Mutations in a minibinder against Vogesella ribosomal protein S18-alanine N-acetyltransferase

The target was ribosomal protein S18-alanine N-acetyltransferase from Vogesella.

Target sequence: MAELCRIVDVLAAADIANAEAASTTHPWSSTMYAESIEGQDQVFAYHAEQQQAIGFAVLLQVLDEAHLQNVFICQPWQRLGHGRQLLQQLMQHAAKQGASRMLLEVRESNLAARQLYLSCGFRETGQRKHYYRTDSGPREHAILMEAQL

Starting binder sequence: REVKVKNFSSPKFEVEEALFRRQYSSGNPSYRLFARLKMPDGTTINASLHVRDDDSDFDVSVHPRDYPISEEEEKEIKEFLEKFALAFLEKLR

All structures and binding effects described here were predicted by computation, not measured.

The first mutant, D53Y, replaced a binder loop aspartate that formed salt bridges with target Arg133 and Arg139. Its predicted affinity roughly equalled that of the starting design, which remained the running best. Tyr53 made no stable contact, while binder Arg52 gained a hydrogen bond to the target Lys129 backbone. The salt bridges were apparently dispensable or compensated for.

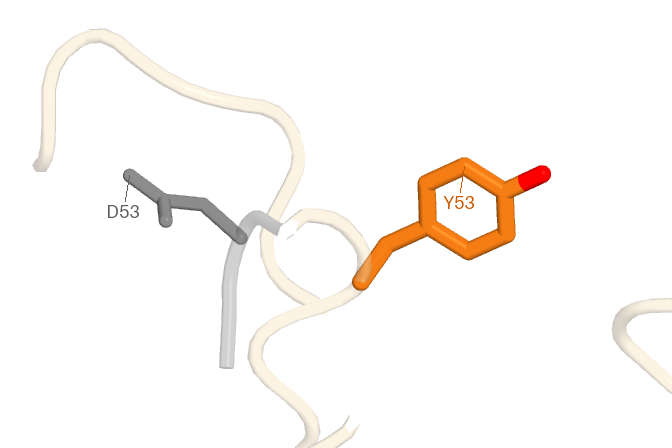
D53Y, with the old binder overlaid on the new pose, the old side chain gray and the new one orange; target residues, blue in other close-ups, are too distant to be drawn. Only one of the repeated predictions is pictured each time, with dashes for its possible hydrogen bonds; the text goes by what most predictions agree on, which may be fewer bonds.

S48T altered a strand 4 serine with no stable target contact. Introducing it greatly raised predicted binding, and this mutant became the running best. Thr48 only grazed target Glu65, but binder Gln23 now met target Gln69, and binder Ser25 and Asn28 engaged target Tyr132. Threonine favors strand conformations and may have steadied the sheet, since its own contact hardly explained the gain.

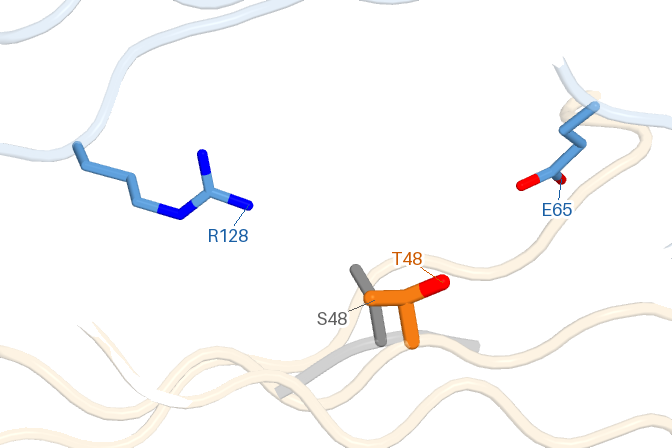
S48T beside target Glu65 and Arg128.

Y24F removed the hydroxyl from a strand 2 tyrosine that lay against target Trp28, Met32 and Glu35 and hydrogen-bonded to that glutamate. With Y24F, the modelled complex seemed more loosely bound, and tyrosine was retained. Phe24 kept the packing but lost the hydrogen bond, suggesting that the hydroxyl mattered. Binder Ser25 and Asn28 also lost packing against target Tyr132.

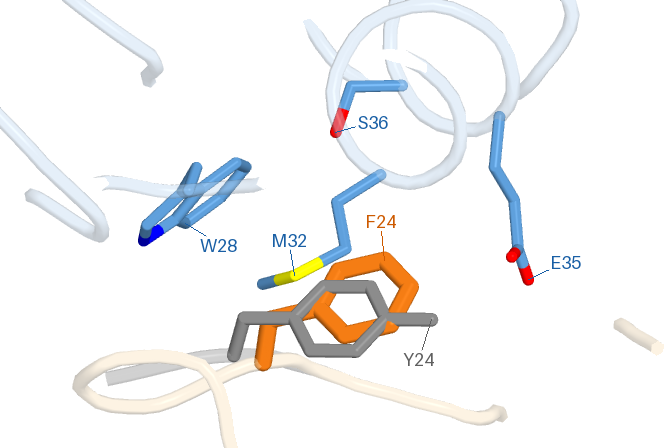
Y24F with target Trp28, Met32, Glu35 and Ser36.

H50Q and D53K changed strand 4 His50, which rested on target Arg128, and loop Asp53, which paired with target Arg133 and Arg139. Here the mutations sharply lowered predicted binding and were dropped. Gln50 met target Tyr131 instead, and Lys53 found no lasting partner. Because losing the aspartate had been tolerated, repulsion between lysine and the arginines was plausible, though H50Q could also have contributed.

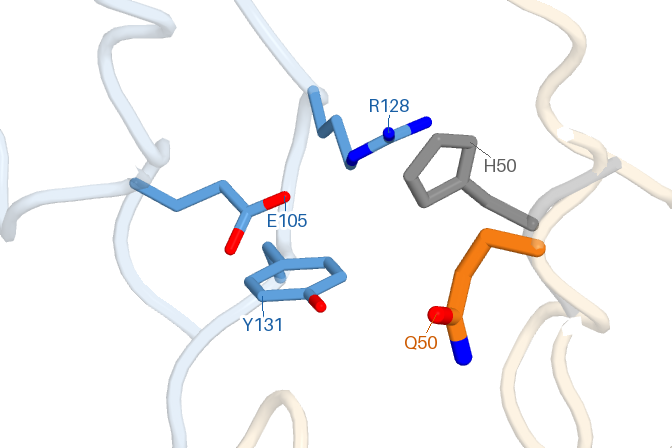
H50Q with target Glu105, Arg128 and Tyr131.

R22S and R65Y replaced strand 2 Arg22, salt-bridged to target Glu35, and loop Arg65, which bonded to target Thr125 and Glu146. This form of the binder was predicted to grip far less tightly and was set aside. Ser22 only brushed Glu35, Tyr65 lay against target Arg101, and binder Tyr24 left target Trp28 and Met32. Losing the charge pairs and that aromatic packing probably contributed, but the mutations were not separated.

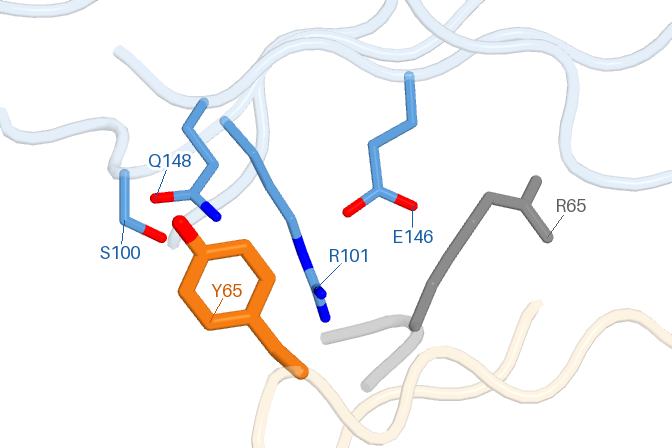
R65Y, with the old binder overlaid on the new pose, near target Ser100, Arg101, Glu146 and Gln148.

S26T and R52Q changed two loop residues. Ser26 hydrogen-bonded to target Arg107 and touched Tyr132, while Arg52 bonded to the target His130 backbone and leaned on Tyr131. The predicted affinity trailed that of the running best, which was kept. Thr26 shifted to target Tyr131 and the Arg133 backbone, and Gln52 bonded to the Tyr131 backbone. These contacts apparently did not make up for those lost, including binder Arg22's salt bridge.

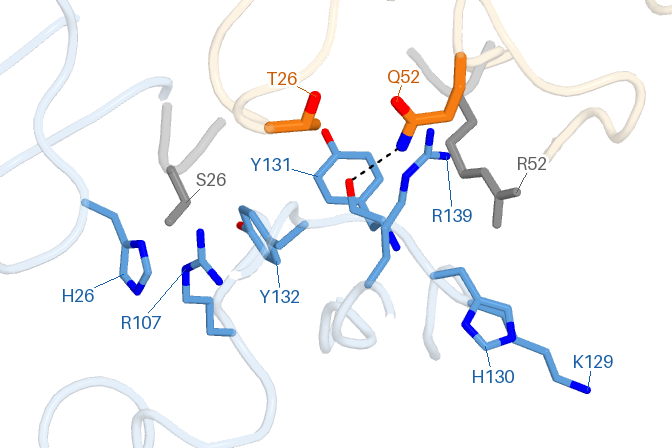
S26T and R52Q amid target residues including Arg107, His130, Tyr131 and Tyr132.

R32G removed a strand 3 side chain that formed a salt bridge with target Glu105. Introducing it greatly lowered computed binding, so arginine stayed. Gly32 had no stable contact, and binder Arg22, Gln23 and Ser25 lost interactions. The missing charge pair was a likely cause, perhaps compounded by glycine loosening the sheet.

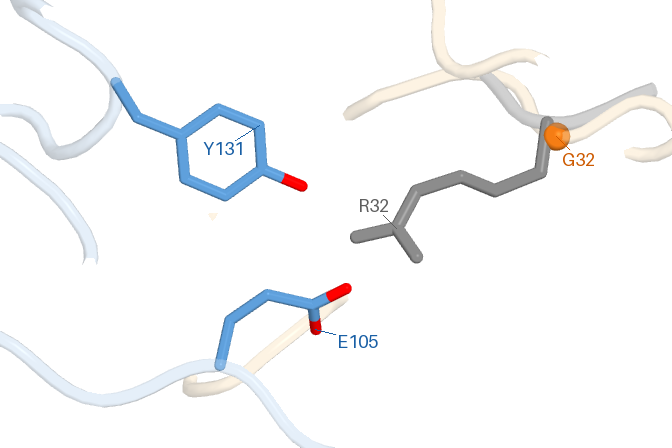
R32G with target Glu105 and Tyr131.

N28Q and S30A both lay in strand 3, where Asn28 touched target Tyr132 and bonded to the Arg133 backbone, and Ser30 skimmed target Tyr131. With both mutations, the modelled complex seemed more tightly bound, giving a new running best. Gln28 kept the asparagine's contacts and added a hydrogen bond to the Tyr131 backbone, while Ala30 remained marginal. Binder Arg32 also bonded to Tyr131. The longer amide may have reached this target loop better, although neither mutation was tried alone.

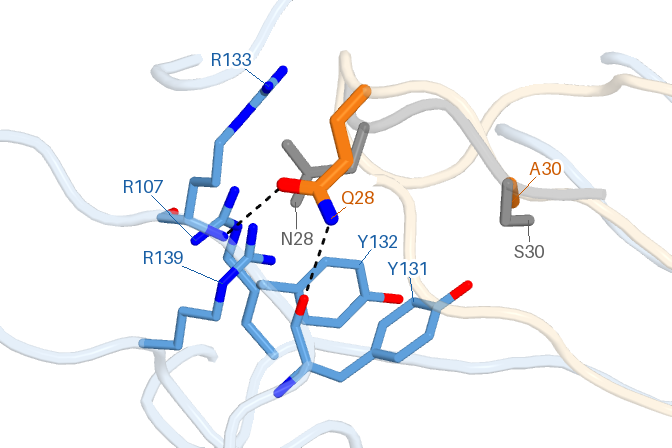
N28Q and S30A with target residues including Tyr131, Tyr132 and Arg133.

N46Y and H50E altered strand 4, where Asn46 touched target Leu63 and hydrogen-bonded to Asp64 and Glu65, and His50 bonded to target Arg128. Here predicted binding fell steeply, and neither mutation was kept. Tyr46 reached target Arg101 but lost the Glu65 hydrogen bond, while Glu50 formed a salt bridge with Arg128 and bonded to target Tyr131. These contacts did not readily explain the loss. The ring's bulk or the cost of burying a carboxylate might have outweighed them.

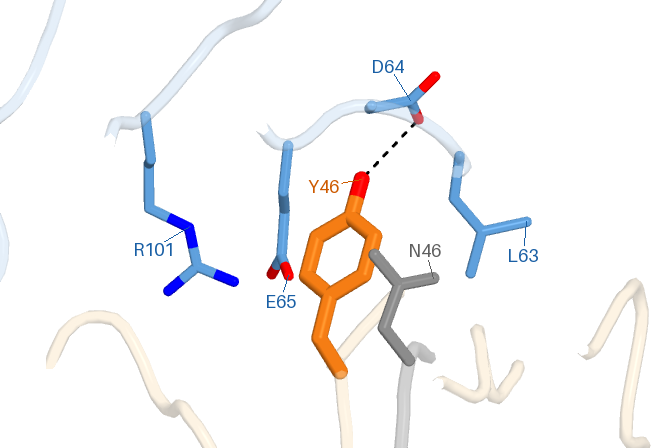
N46Y with target Leu63, Asp64, Glu65 and Arg101.

K4F and H63T replaced strand 1 Lys4, which grazed target Gln40, and strand 5 His63, which lay on target Arg101 and Leu103 and bonded to Glu146. This form was predicted to grip less tightly and was discarded. Phe4 stayed peripheral. Thr63 kept Arg101 and bonded to target Glu65 but lost Leu103 and Glu146, suggesting insufficient reach, though K4F could not be excluded as a cause.

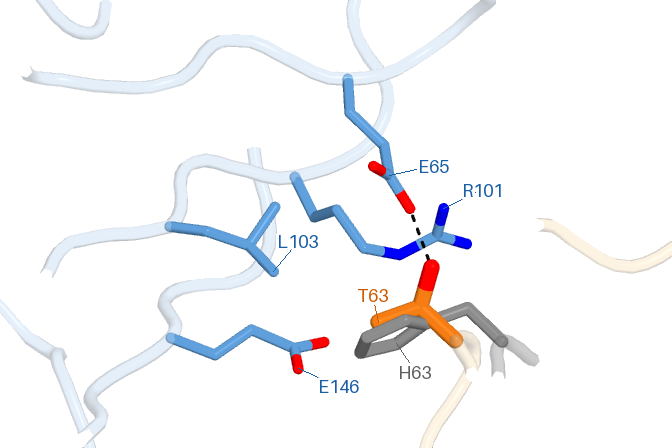
H63T with target Glu65, Arg101, Leu103 and Glu146.

V51I and R52I changed strand 4 Val51, which lightly touched target Tyr131, and loop Arg52, which contacted target His130, Tyr131 and Arg139. The expected affinity fell below that of the running best, which stood. Ile51 had no stable contact, Ile52 retained only Tyr131, and binder Asp53 lost its salt bridges. A nonpolar side chain at position 52 may have suited the target's polar backbone poorly.

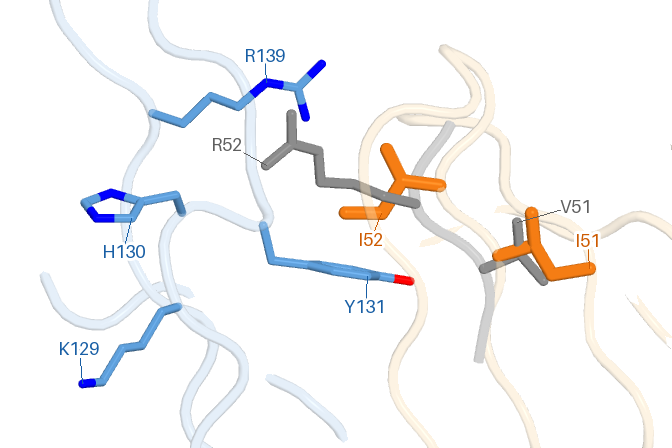
V51I and R52I with target Lys129, His130, Tyr131 and Arg139.

R21Y and P29Y replaced strand 2 Arg21, which paired with target Asp41 and rested on Leu60, and strand 3 Pro29, which had no stable contact. Introducing them greatly lowered predicted binding, and both were dropped. The binder could not be placed reliably, so contacts offered no explanation. Either the lost charge or a disturbed fold might have been responsible.

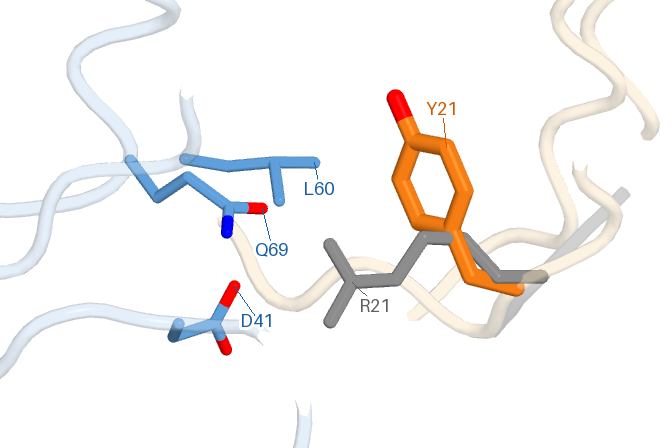
R21Y with target Asp41, Leu60 and Gln69.

F34Y and H50A changed strand 3 Phe34, seated on target Leu60, Val62 and His67, and strand 4 His50, hydrogen-bonded to target Arg128. With these mutations, the modelled complex seemed more tightly bound, and the mutant became the running best. Tyr34 kept the same partners, Ala50 still touched Arg128, and binder Ser61 now bonded to that arginine. Alanine may have given Arg128 room that glutamine and glutamate had not, but its effect was not separated from that of F34Y.

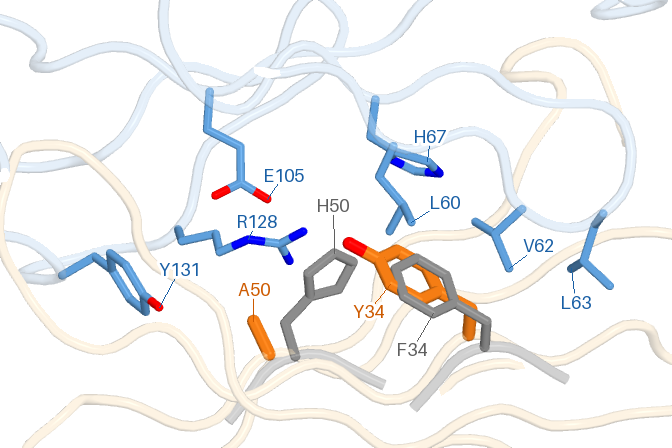
F34Y and H50A with target residues including Leu60, Val62, His67 and Arg128.

R36H and R52A replaced strand 3 Arg36, which leaned on target Leu63, and loop Arg52, which still met target His130, Tyr131 and Arg139. Here the pair lowered computed binding and was not adopted. His36 preserved the Leu63 contact, but Ala52 merely brushed Tyr131, and binder Glu17 and Asn46 lost Leu63. Either site could have accounted for the decline.

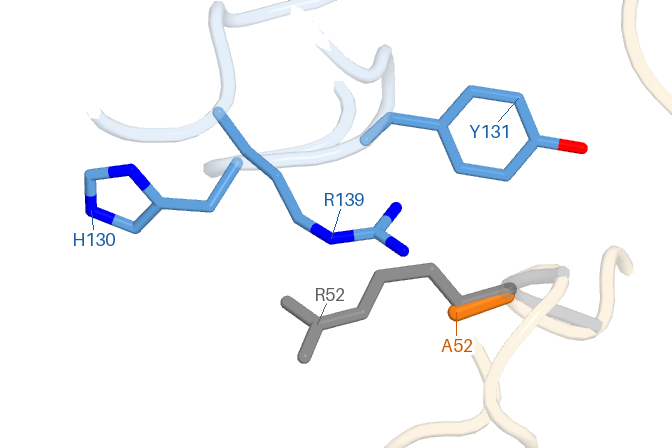
R52A with target His130, Tyr131 and Arg139.

E2H and D57E altered strand 1 Glu2, hydrogen-bonded to target Gln40, and strand 5 Asp57, which scarcely reached target Lys129. This form was predicted to grip about as tightly, leaving the running best unchanged. His2 touched Gln40 without the hydrogen bond, and Glu57 had no lasting contact, suggesting that these positions contributed little.

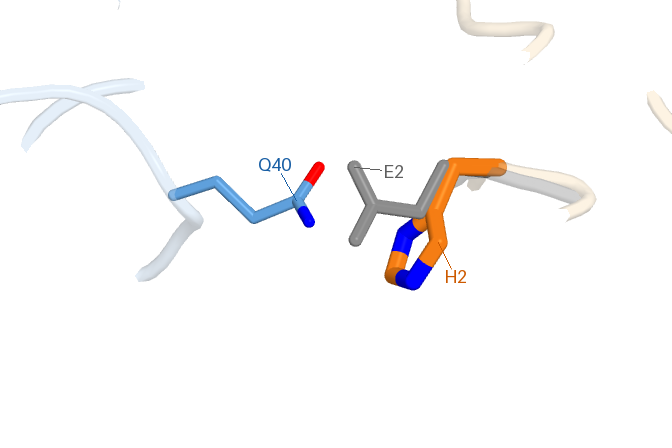
E2H beside target Gln40.

R52P and P64K changed two loop residues: Arg52, alongside target His130, Tyr131 and Arg139, and Pro64, against target Arg101. The predicted affinity trailed that of the running best, and the mutant was set aside. Neither new residue held a contact, and binder Ser61 lost its bond to target Arg128. Reduced contact at both loops probably contributed.

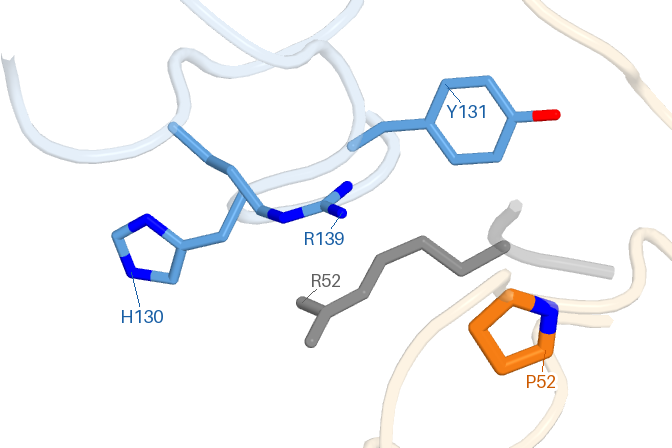
R52P with target His130, Tyr131 and Arg139.

The best design overall carried S48T, N28Q, S30A, F34Y and H50A. It was predicted to bind far better than the start, with a confidently modelled interface.

Final binder sequence: REVKVKNFSSPKFEVEEALFRRQYSSGQPAYRLYARLKMPDGTTINATLAVRDDDSDFDVSVHPRDYPISEEEEKEIKEFLEKFALAFLEKLR

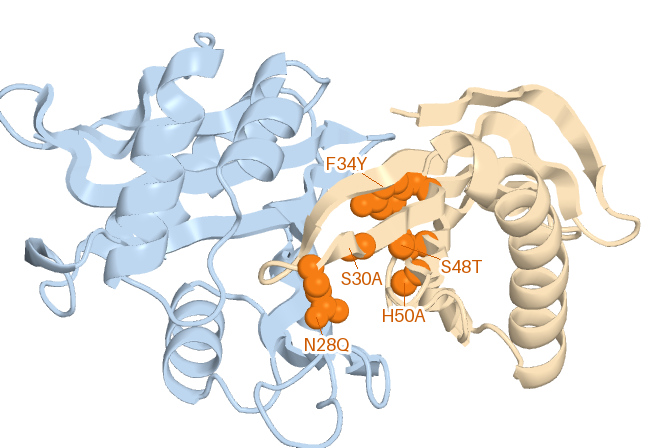
The final complex, with the target pale blue, the binder pale orange and side chains that differ from the start as orange spheres.

The predictions favored a binder sheet that met the target's acidic residues with arginines: Arg32 for target Glu105 and, less certainly, Arg21 for target Asp41 and Arg22 for target Glu35. They favored aromatic rings over the nonpolar patches, with binder Tyr24 on target Trp28 and Met32, its hydroxyl bonded to Glu35, and binder Tyr34 on target Leu60 and Val62. Threonine at binder position 48 was the only gain traced to a single mutation. Along target Arg128 to Arg133, the preferred binder combined hydrogen-bonding Ser26, Gln28 and Arg52 with small Ala30 and Ala50. Near target Glu65 and Leu103, it kept the compact amide of Asn46 and the ring of His63.

The predictions argued against glycine at binder position 32 and against removing the Tyr24 hydroxyl. On the evidence of paired mutations only, they also disfavored every tested replacement of Arg52, lysine at position 53, and tyrosine at positions 21, 46 or 65.